Scientist: A lone tryptophan sits in the largely helical site on this bacterial UPF0033 domain-containing protein, and we have a 75-residue minibinder to set against it.

The target sequence is: MAEIKPDVIRDCKGMSCPLPVLHTKKAIDKMEVGQILKMETLDPASWGDLQAWVQRTGNEMVDMKREEGGVHIYYIKKLR

The starting binder is: QNFSRDDIFAENYLKDTGHHYFAFRKKDGTWFVMAAIKRKNGLEPRSVQRISEQDANDVVEFAREYPGNYFRARQ

Co-folded model of the target and the binder:
Amino acid sequence: MAEIKPDVIRDCKGMSCPLPVLHTKKAIDKMEVGQILKMETLDPASWGDLQAWVQRTGNEMVDMKREEGGVHIYYIKKLR
Amino acid sequence: QNFSRDDIFAENYLKDTGHHYFAFRKKDGTWFVMAAIKRKNGLEPRSVQRISEQDANDVVEFAREYPGNYFRARQ
Repeated sequence: MAEIKPDVIRDCKGMSCPLPVLHTKKAIDKMEVGQILKMETLDPASWGDLQAWVQRTGNEMVDMKREEGGVHIYYIKKLR
Repeated sequence: QNFSRDDIFAENYLKDTGHHYFAFRKKDGTWFVMAAIKRKNGLEPRSVQRISEQDANDVVEFAREYPGNYFRARQ
């Protein structure tokens, strides 16, 4: 049961699509290649949008999960 | 909520999800983003949310940076 340790954490639980994707891009742009972003949302539309953005930009979705309270957690590794 | 095309400053379309996102500004200077999904009878609105001017500027720049996935910004 491996725990992913993020380098950057962003809380977007008060935002709706497309703002979580926008804030993911803003965080990734400030990160170094190899670093991991933890992104939190309550917005169900971001589940597809974040995957599409990560894939299009050549970055990596390391993990995606749902937690109690309807929180969606994403671990995104900067590759580009 | 009735928004004309002249009110739209940026449009973003994520083809893989079918979602359209529109950033627009009302005459009083407040900014909004609308999410919609394309249906055979046109666009179905899913949400409208007020956003900060900083986030609005970022949405417009985001729309310009990803043109291959259907992005358009108005001047």

How do they meet?

Colleague: Every structure and binding effect here is a computer prediction, with nothing measured. The binder's helix and the loop after it lie against target L22, K25, K26 and that tryptophan, W53, while its strands face target C17, P18 and D49. Each step is compared with the best design so far, the reference.

Scientist: What does H19F+N69D do to the starting binder?

Colleague: The pair is predicted to be tolerated, with no gain, so the start remains the reference. On the second strand, H19 hydrogen-bonds to target D49, whereas phenylalanine rests against target A45. On the fifth strand, D69 forms a salt bridge with target R56, which asparagine only grazes. Elsewhere, binder Y66 loses its hydrogen bond to target W53. Gains and losses may cancel.

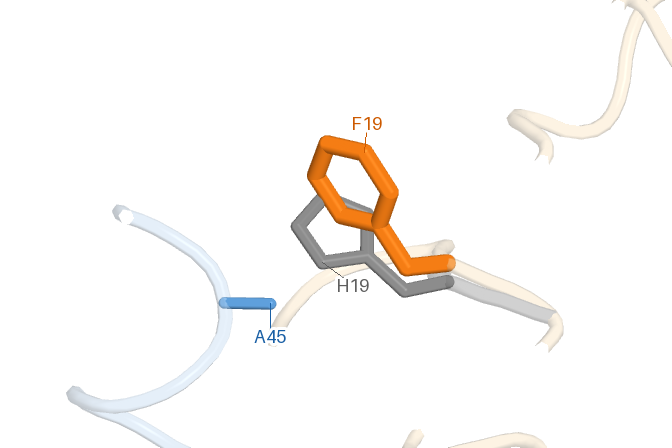
H19F near target A45, with the old binder laid onto the new pose, the old side chain gray, the new one orange and the target blue. Each close-up shows one of several predicted models, with close polar atoms joined by dashes; the text counts only contacts that most of the models share.

Scientist: How about V59L, in the binder's helix?

Colleague: That swap is predicted to be advantageous, and it joins the reference. Valine only brushes target L19 and L22, but leucine settles against target P18 and L22. Its extra carbon probably supplies the reach to cover this nonpolar patch. Binder D55 also picks up a salt bridge to target K26.

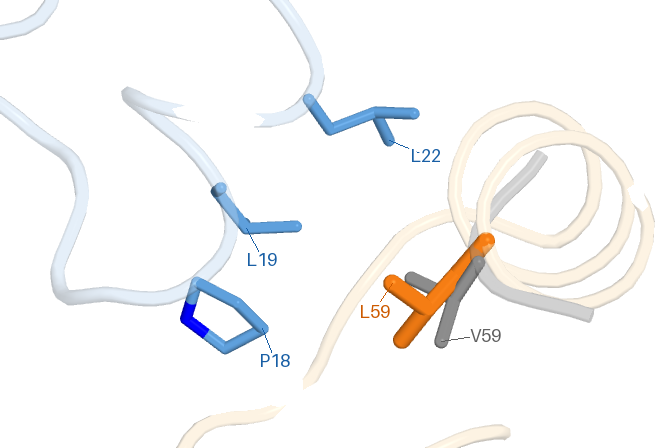
V59L with target P18, L19 and L22.

Scientist: And K27P+A63F on top of that?

Colleague: The predicted effect is strongly positive, and both swaps are carried forward. In the helix, A63 has no lasting contact with the target, while phenylalanine reaches target P18. Loop position 27 makes no stable contact as lysine or proline. Aromatic rings pack well against proline, which makes F63 a plausible contributor, but P27 could stiffen its loop, and neither swap is tested alone.

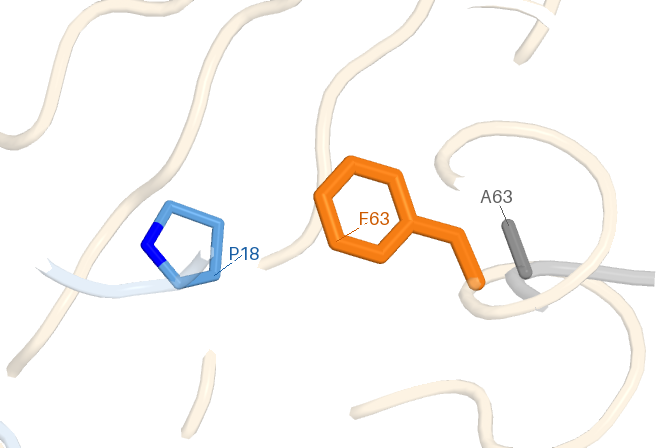
A63F with target P18.

Scientist: What happens with R5E?

Colleague: The predicted effect is neutral, and the reference keeps R5. Neither side chain engages the target from this binder loop, which probably explains why reversing the charge matters so little.

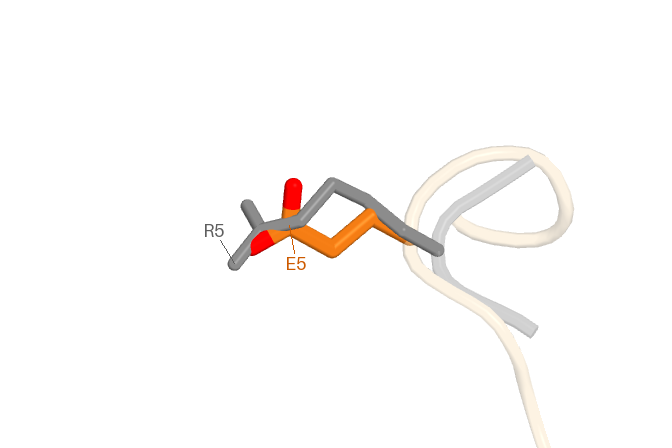
R5E, with no target residue close enough to be drawn.

Scientist: What about E65D, in the helix?

Colleague: It is predicted to be severely damaging, so E65 stays. Glutamate forms a salt bridge with target K25, and aspartate holds no contact with the target. The charge is the same but the chain is one methylene shorter, suggesting that the acid must extend far enough to meet the lysine.

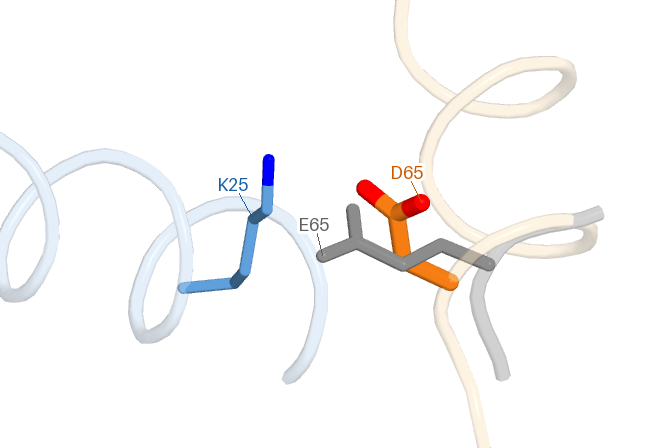
E65D with target K25.

Scientist: And E65F at the same position?

Colleague: The predicted effect is negative, and the swap is dropped. The bridge to target K25 disappears again, and the ring finds no lasting partner. Together, the two variants suggest that this position needs both negative charge and length.

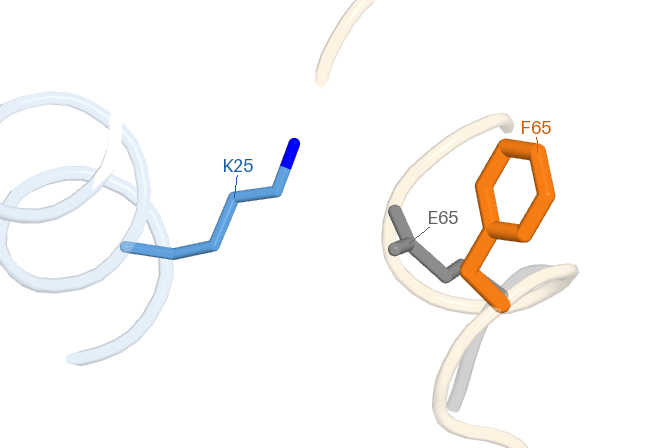
E65F with target K25.

Scientist: One turn back along the helix, how does F62H fare?

Colleague: It is predicted to be damaging. Binder F62 nestles among target V21, L22, K25 and W53. Histidine keeps the others but loses V21. A smaller, more polar ring probably fits less well on a surface built from aliphatic side chains, a lysine's carbon stem and an indole.

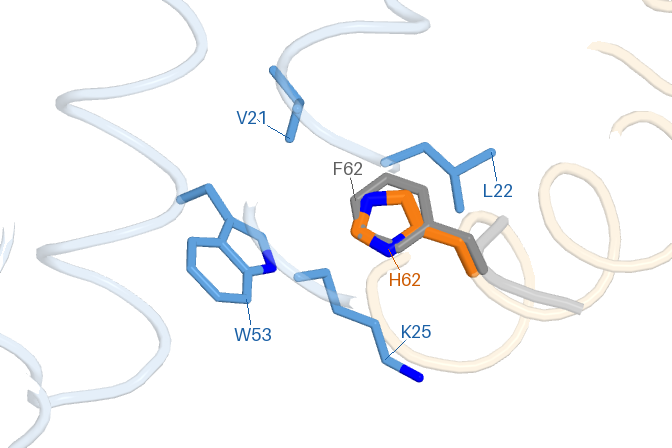
F62H with target V21, L22, K25 and W53.

Scientist: What if the swap is F62E?

Colleague: Then the predicted effect is strongly negative, and F62 remains. Glutamate touches target K25 and hydrogen-bonds to W53, but gives up V21 and L22. Its binder neighbours suffer too: F63 leaves target P18, E65 loses target K25, and Y66 comes off target W53. The phenylalanine seems to help seat this whole stretch.

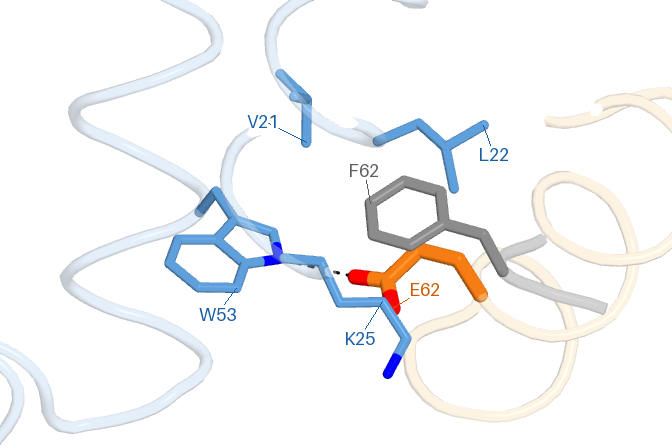
F62E with target V21, L22, K25 and W53.

Scientist: What does Y66I do in the loop after the helix?

Colleague: That step is predicted to be highly damaging and is set aside. Tyrosine lies across target K25, W53, R56 and T57, while isoleucine keeps hold of none of them. The shorter, branched chain apparently cannot span that surface. A new salt bridge from binder D16 to target R56 does not make up the difference.

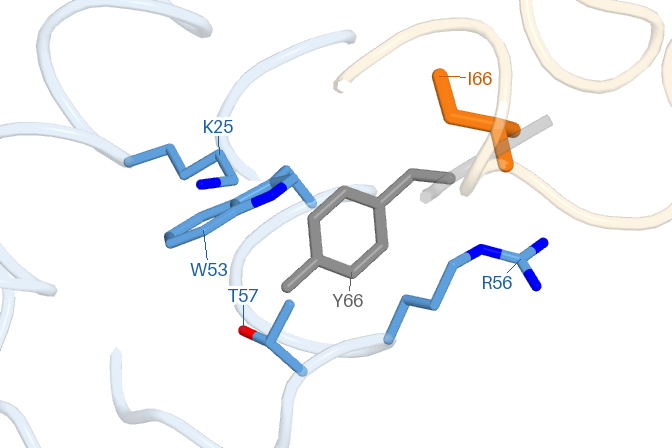
Y66I with target K25, W53, R56 and T57.

Scientist: And I51M+Y66N?

Colleague: Together they are predicted to be tolerated, leaving the reference unchanged. At loop position 51, methionine sits against target L19 as isoleucine does. N66 trades the tyrosine's broad packing for a hydrogen bond to target R56, and binder F63 loses target P18. The new bond or the methionine may compensate, but the pair cannot tell us which. It does suggest that a ring at 66 is not always required.

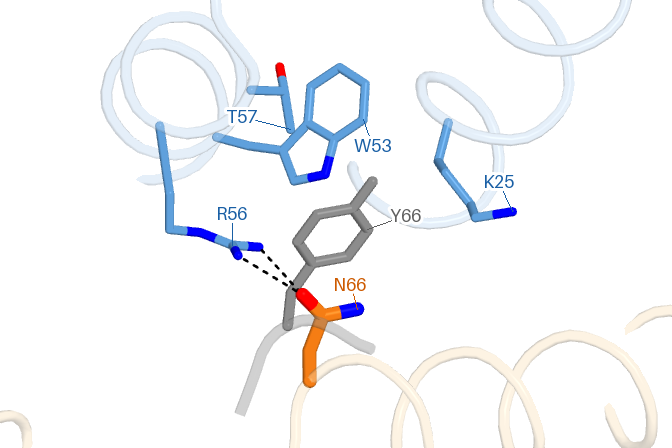
Y66N with target K25, W53, R56 and T57.

Scientist: Near the start of the helix, what comes of D55I?

Colleague: The predicted effect is positive, and I55 enters the reference. Aspartate has a hydrogen bond to target H23 and a salt bridge to K26, whereas isoleucine merely skims target L19, L22, H23 and K26. The contacts do not explain the gain. One possibility is that stripping water from a charge beside those leucines costs more than its polar bonds repay.

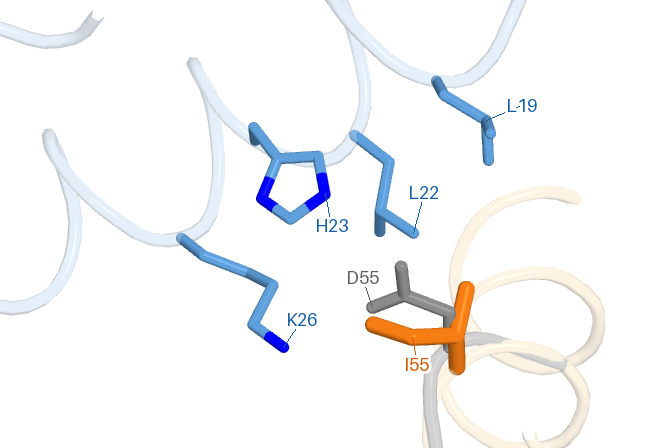
D55I with target L19, L22, H23 and K26.

Scientist: How does P67W compare with that reference?

Colleague: It is predicted to be damaging, so proline stays. This loop position keeps its backbone hydrogen bond to target R56, and tryptophan adds packing against target P18 and V21. However, binder E65 loses its bridge to target K25, and binder Y66 parts from target W53. The bulky ring may win its contacts by displacing more useful ones.

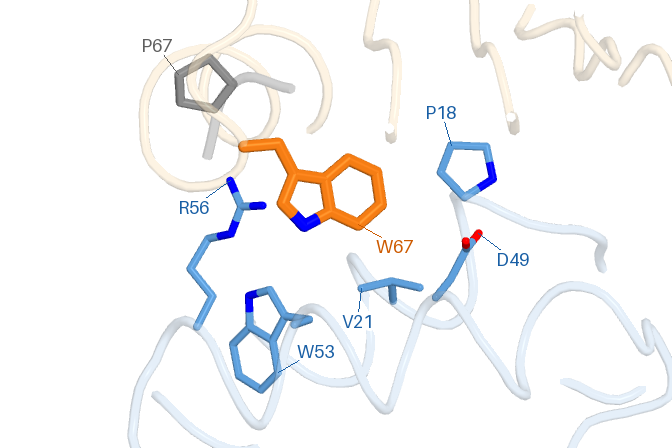
P67W with target P18, V21, D49, W53 and R56.

Scientist: What about Y21H+E65D?

Colleague: The predicted effect is strongly negative, and neither swap is kept. On the binder's second strand, histidine still lies against target C17 and P18, but lacks the tyrosine's hydrogen bond to target D49. D65 again misses target K25, and binder L59 slips off target P18. Since E65D alone is very damaging in the earlier prediction, the share due to Y21H is unclear.

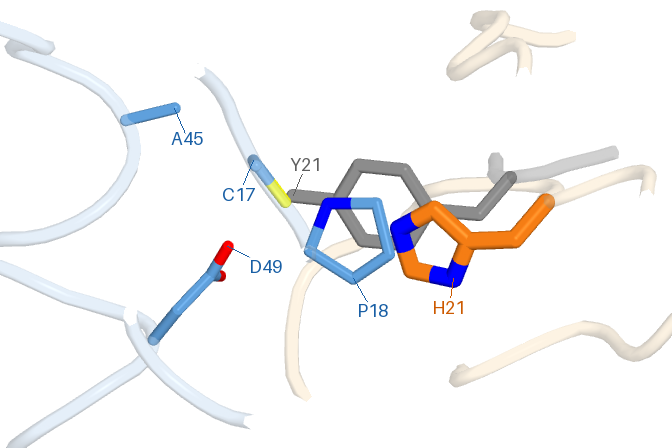
Y21H with target C17, P18, A45 and D49.

Scientist: And Y21M+Q49F?

Colleague: This pair is predicted to be severely damaging, and the reference stands. Methionine covers target C17 and P18 without bonding to target D49. On the fourth strand, phenylalanine keeps the glutamine's packing against target S16 and L19, but drops its hydrogen bond to the S16 backbone. Binder V33 and I51 also lose target L19, and F63 loses target P18. The polar groups may help align the sheet, though the two swaps cannot be judged separately.

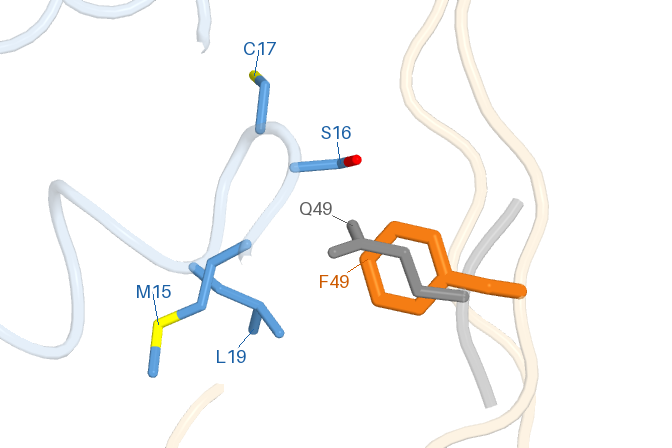
Q49F with target M15, S16, C17 and L19.

Scientist: Further along the second strand, what does A23V do?

Colleague: It is predicted to be tolerated, without benefit, so the binder keeps A23. Neither alanine nor valine makes a persistent contact with the target, and the added bulk seems to be accommodated.

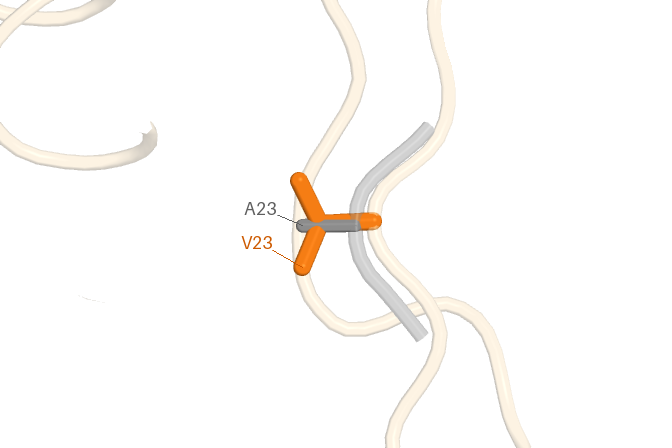
A23V, with no target residue near enough to be shown.

Scientist: Returning to binder position 19, how does H19I fare?

Colleague: The predicted effect is negative, and histidine is retained. In the reference it touches target A45 and hydrogen-bonds to target D49. Isoleucine does neither, and binder Y21 loses its own bond to D49. The earlier phenylalanine does reach A45, so a flat ring may suit this spot better than a branched chain, although N69D clouds that comparison.

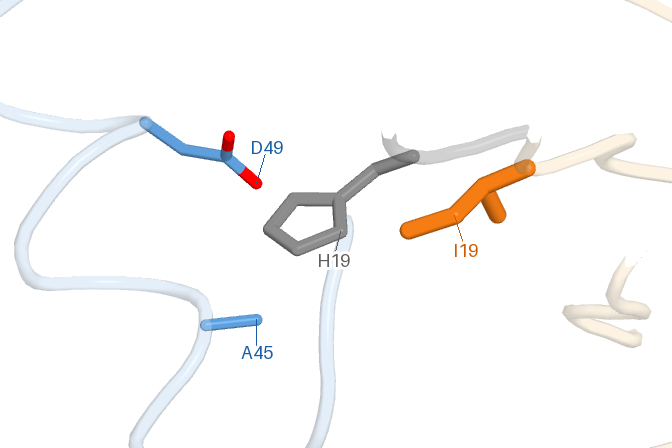
H19I with target A45 and D49.

Scientist: What about V33S, on the third strand?

Colleague: That swap is predicted to be damaging and is left out. Valine presses against target P18 and L19, which serine scarcely reaches. A small hydroxyl-bearing chain is probably poor cover for these nonpolar residues, even though binder A35 and S47 gain contacts with target C17.

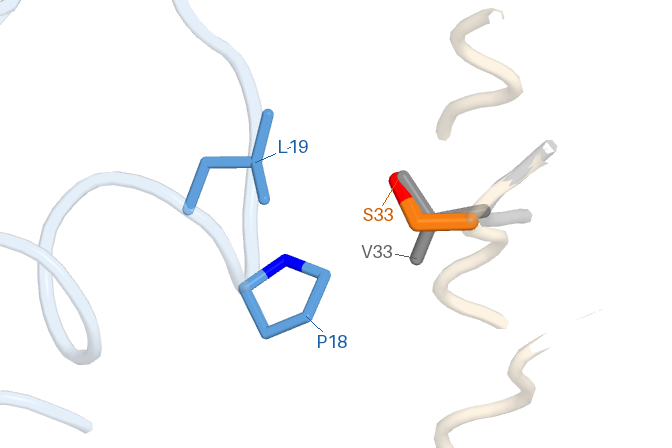
V33S with target P18 and L19.

Scientist: And I55V, back in the helix?

Colleague: The predicted effect is neutral, so I55 stays. Valine lightly brushes target L19 and L22, without the isoleucine's faint touch on target H23 and K26. That fits the idea that removing the aspartate matters more than the exact shape of its nonpolar replacement.

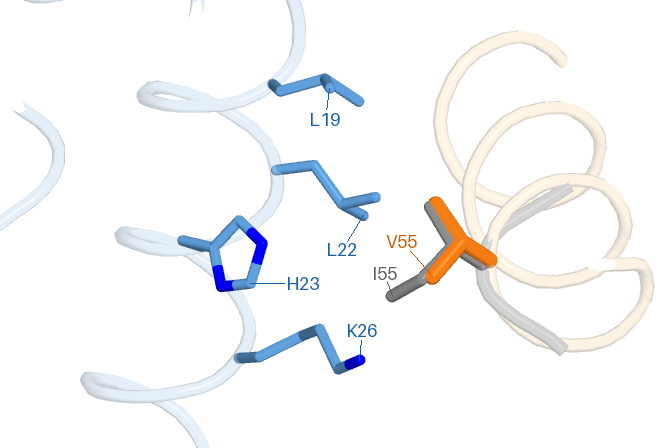
I55V with target L19, L22, H23 and K26.

Scientist: Which design comes out best overall?

Colleague: The one carrying K27P+D55I+V59L+A63F. Its predicted advantage over the start is large, and its interface is modelled with confidence.

Its sequence is: QNFSRDDIFAENYLKDTGHHYFAFRKPDGTWFVMAAIKRKNGLEPRSVQRISEQIANDLVEFFREYPGNYFRARQ

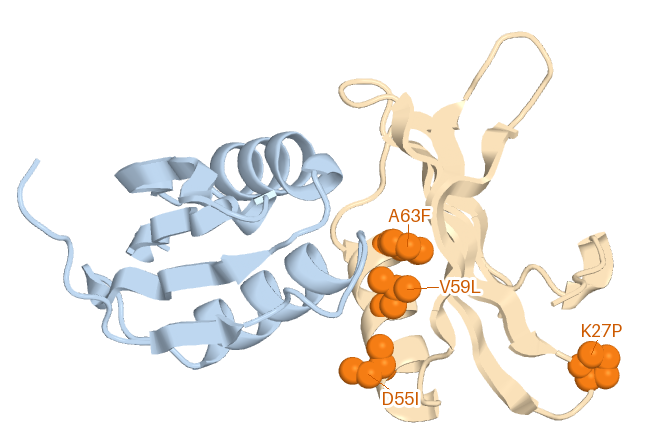
The whole final complex, with the target pale blue, the binder pale orange and the side chains that differ from the start as orange spheres.

Scientist: So what does this target want from a binder?

Colleague: The predictions favor nonpolar cover over target P18, L19, V21 and L22, supplied by binder V33, I51, L59, F62 and F63. Leucine does better than valine at 59, and phenylalanine better than either polar replacement at 62, where it also meets target W53. F63 is supported only in company with P27. At binder 55, a modest nonpolar side chain is preferred to aspartate.

Around that patch, they favor polar groups that reach their partners, most clearly binder E65 for target K25. The best design also keeps H19 and Y21 bonded to target D49, and Q49 bonded to the backbone of target S16, though the evidence for Y21 and Q49 comes from paired swaps. Binder 66 appears to need a hold near target R56, through tyrosine's broad packing or perhaps a hydrogen bond.

They argue against shortening or removing the acid at binder 65, placing polar residues at 33 or 62, putting isoleucine at 19 or 66, and adding bulk at 67 that costs its neighbours their contacts.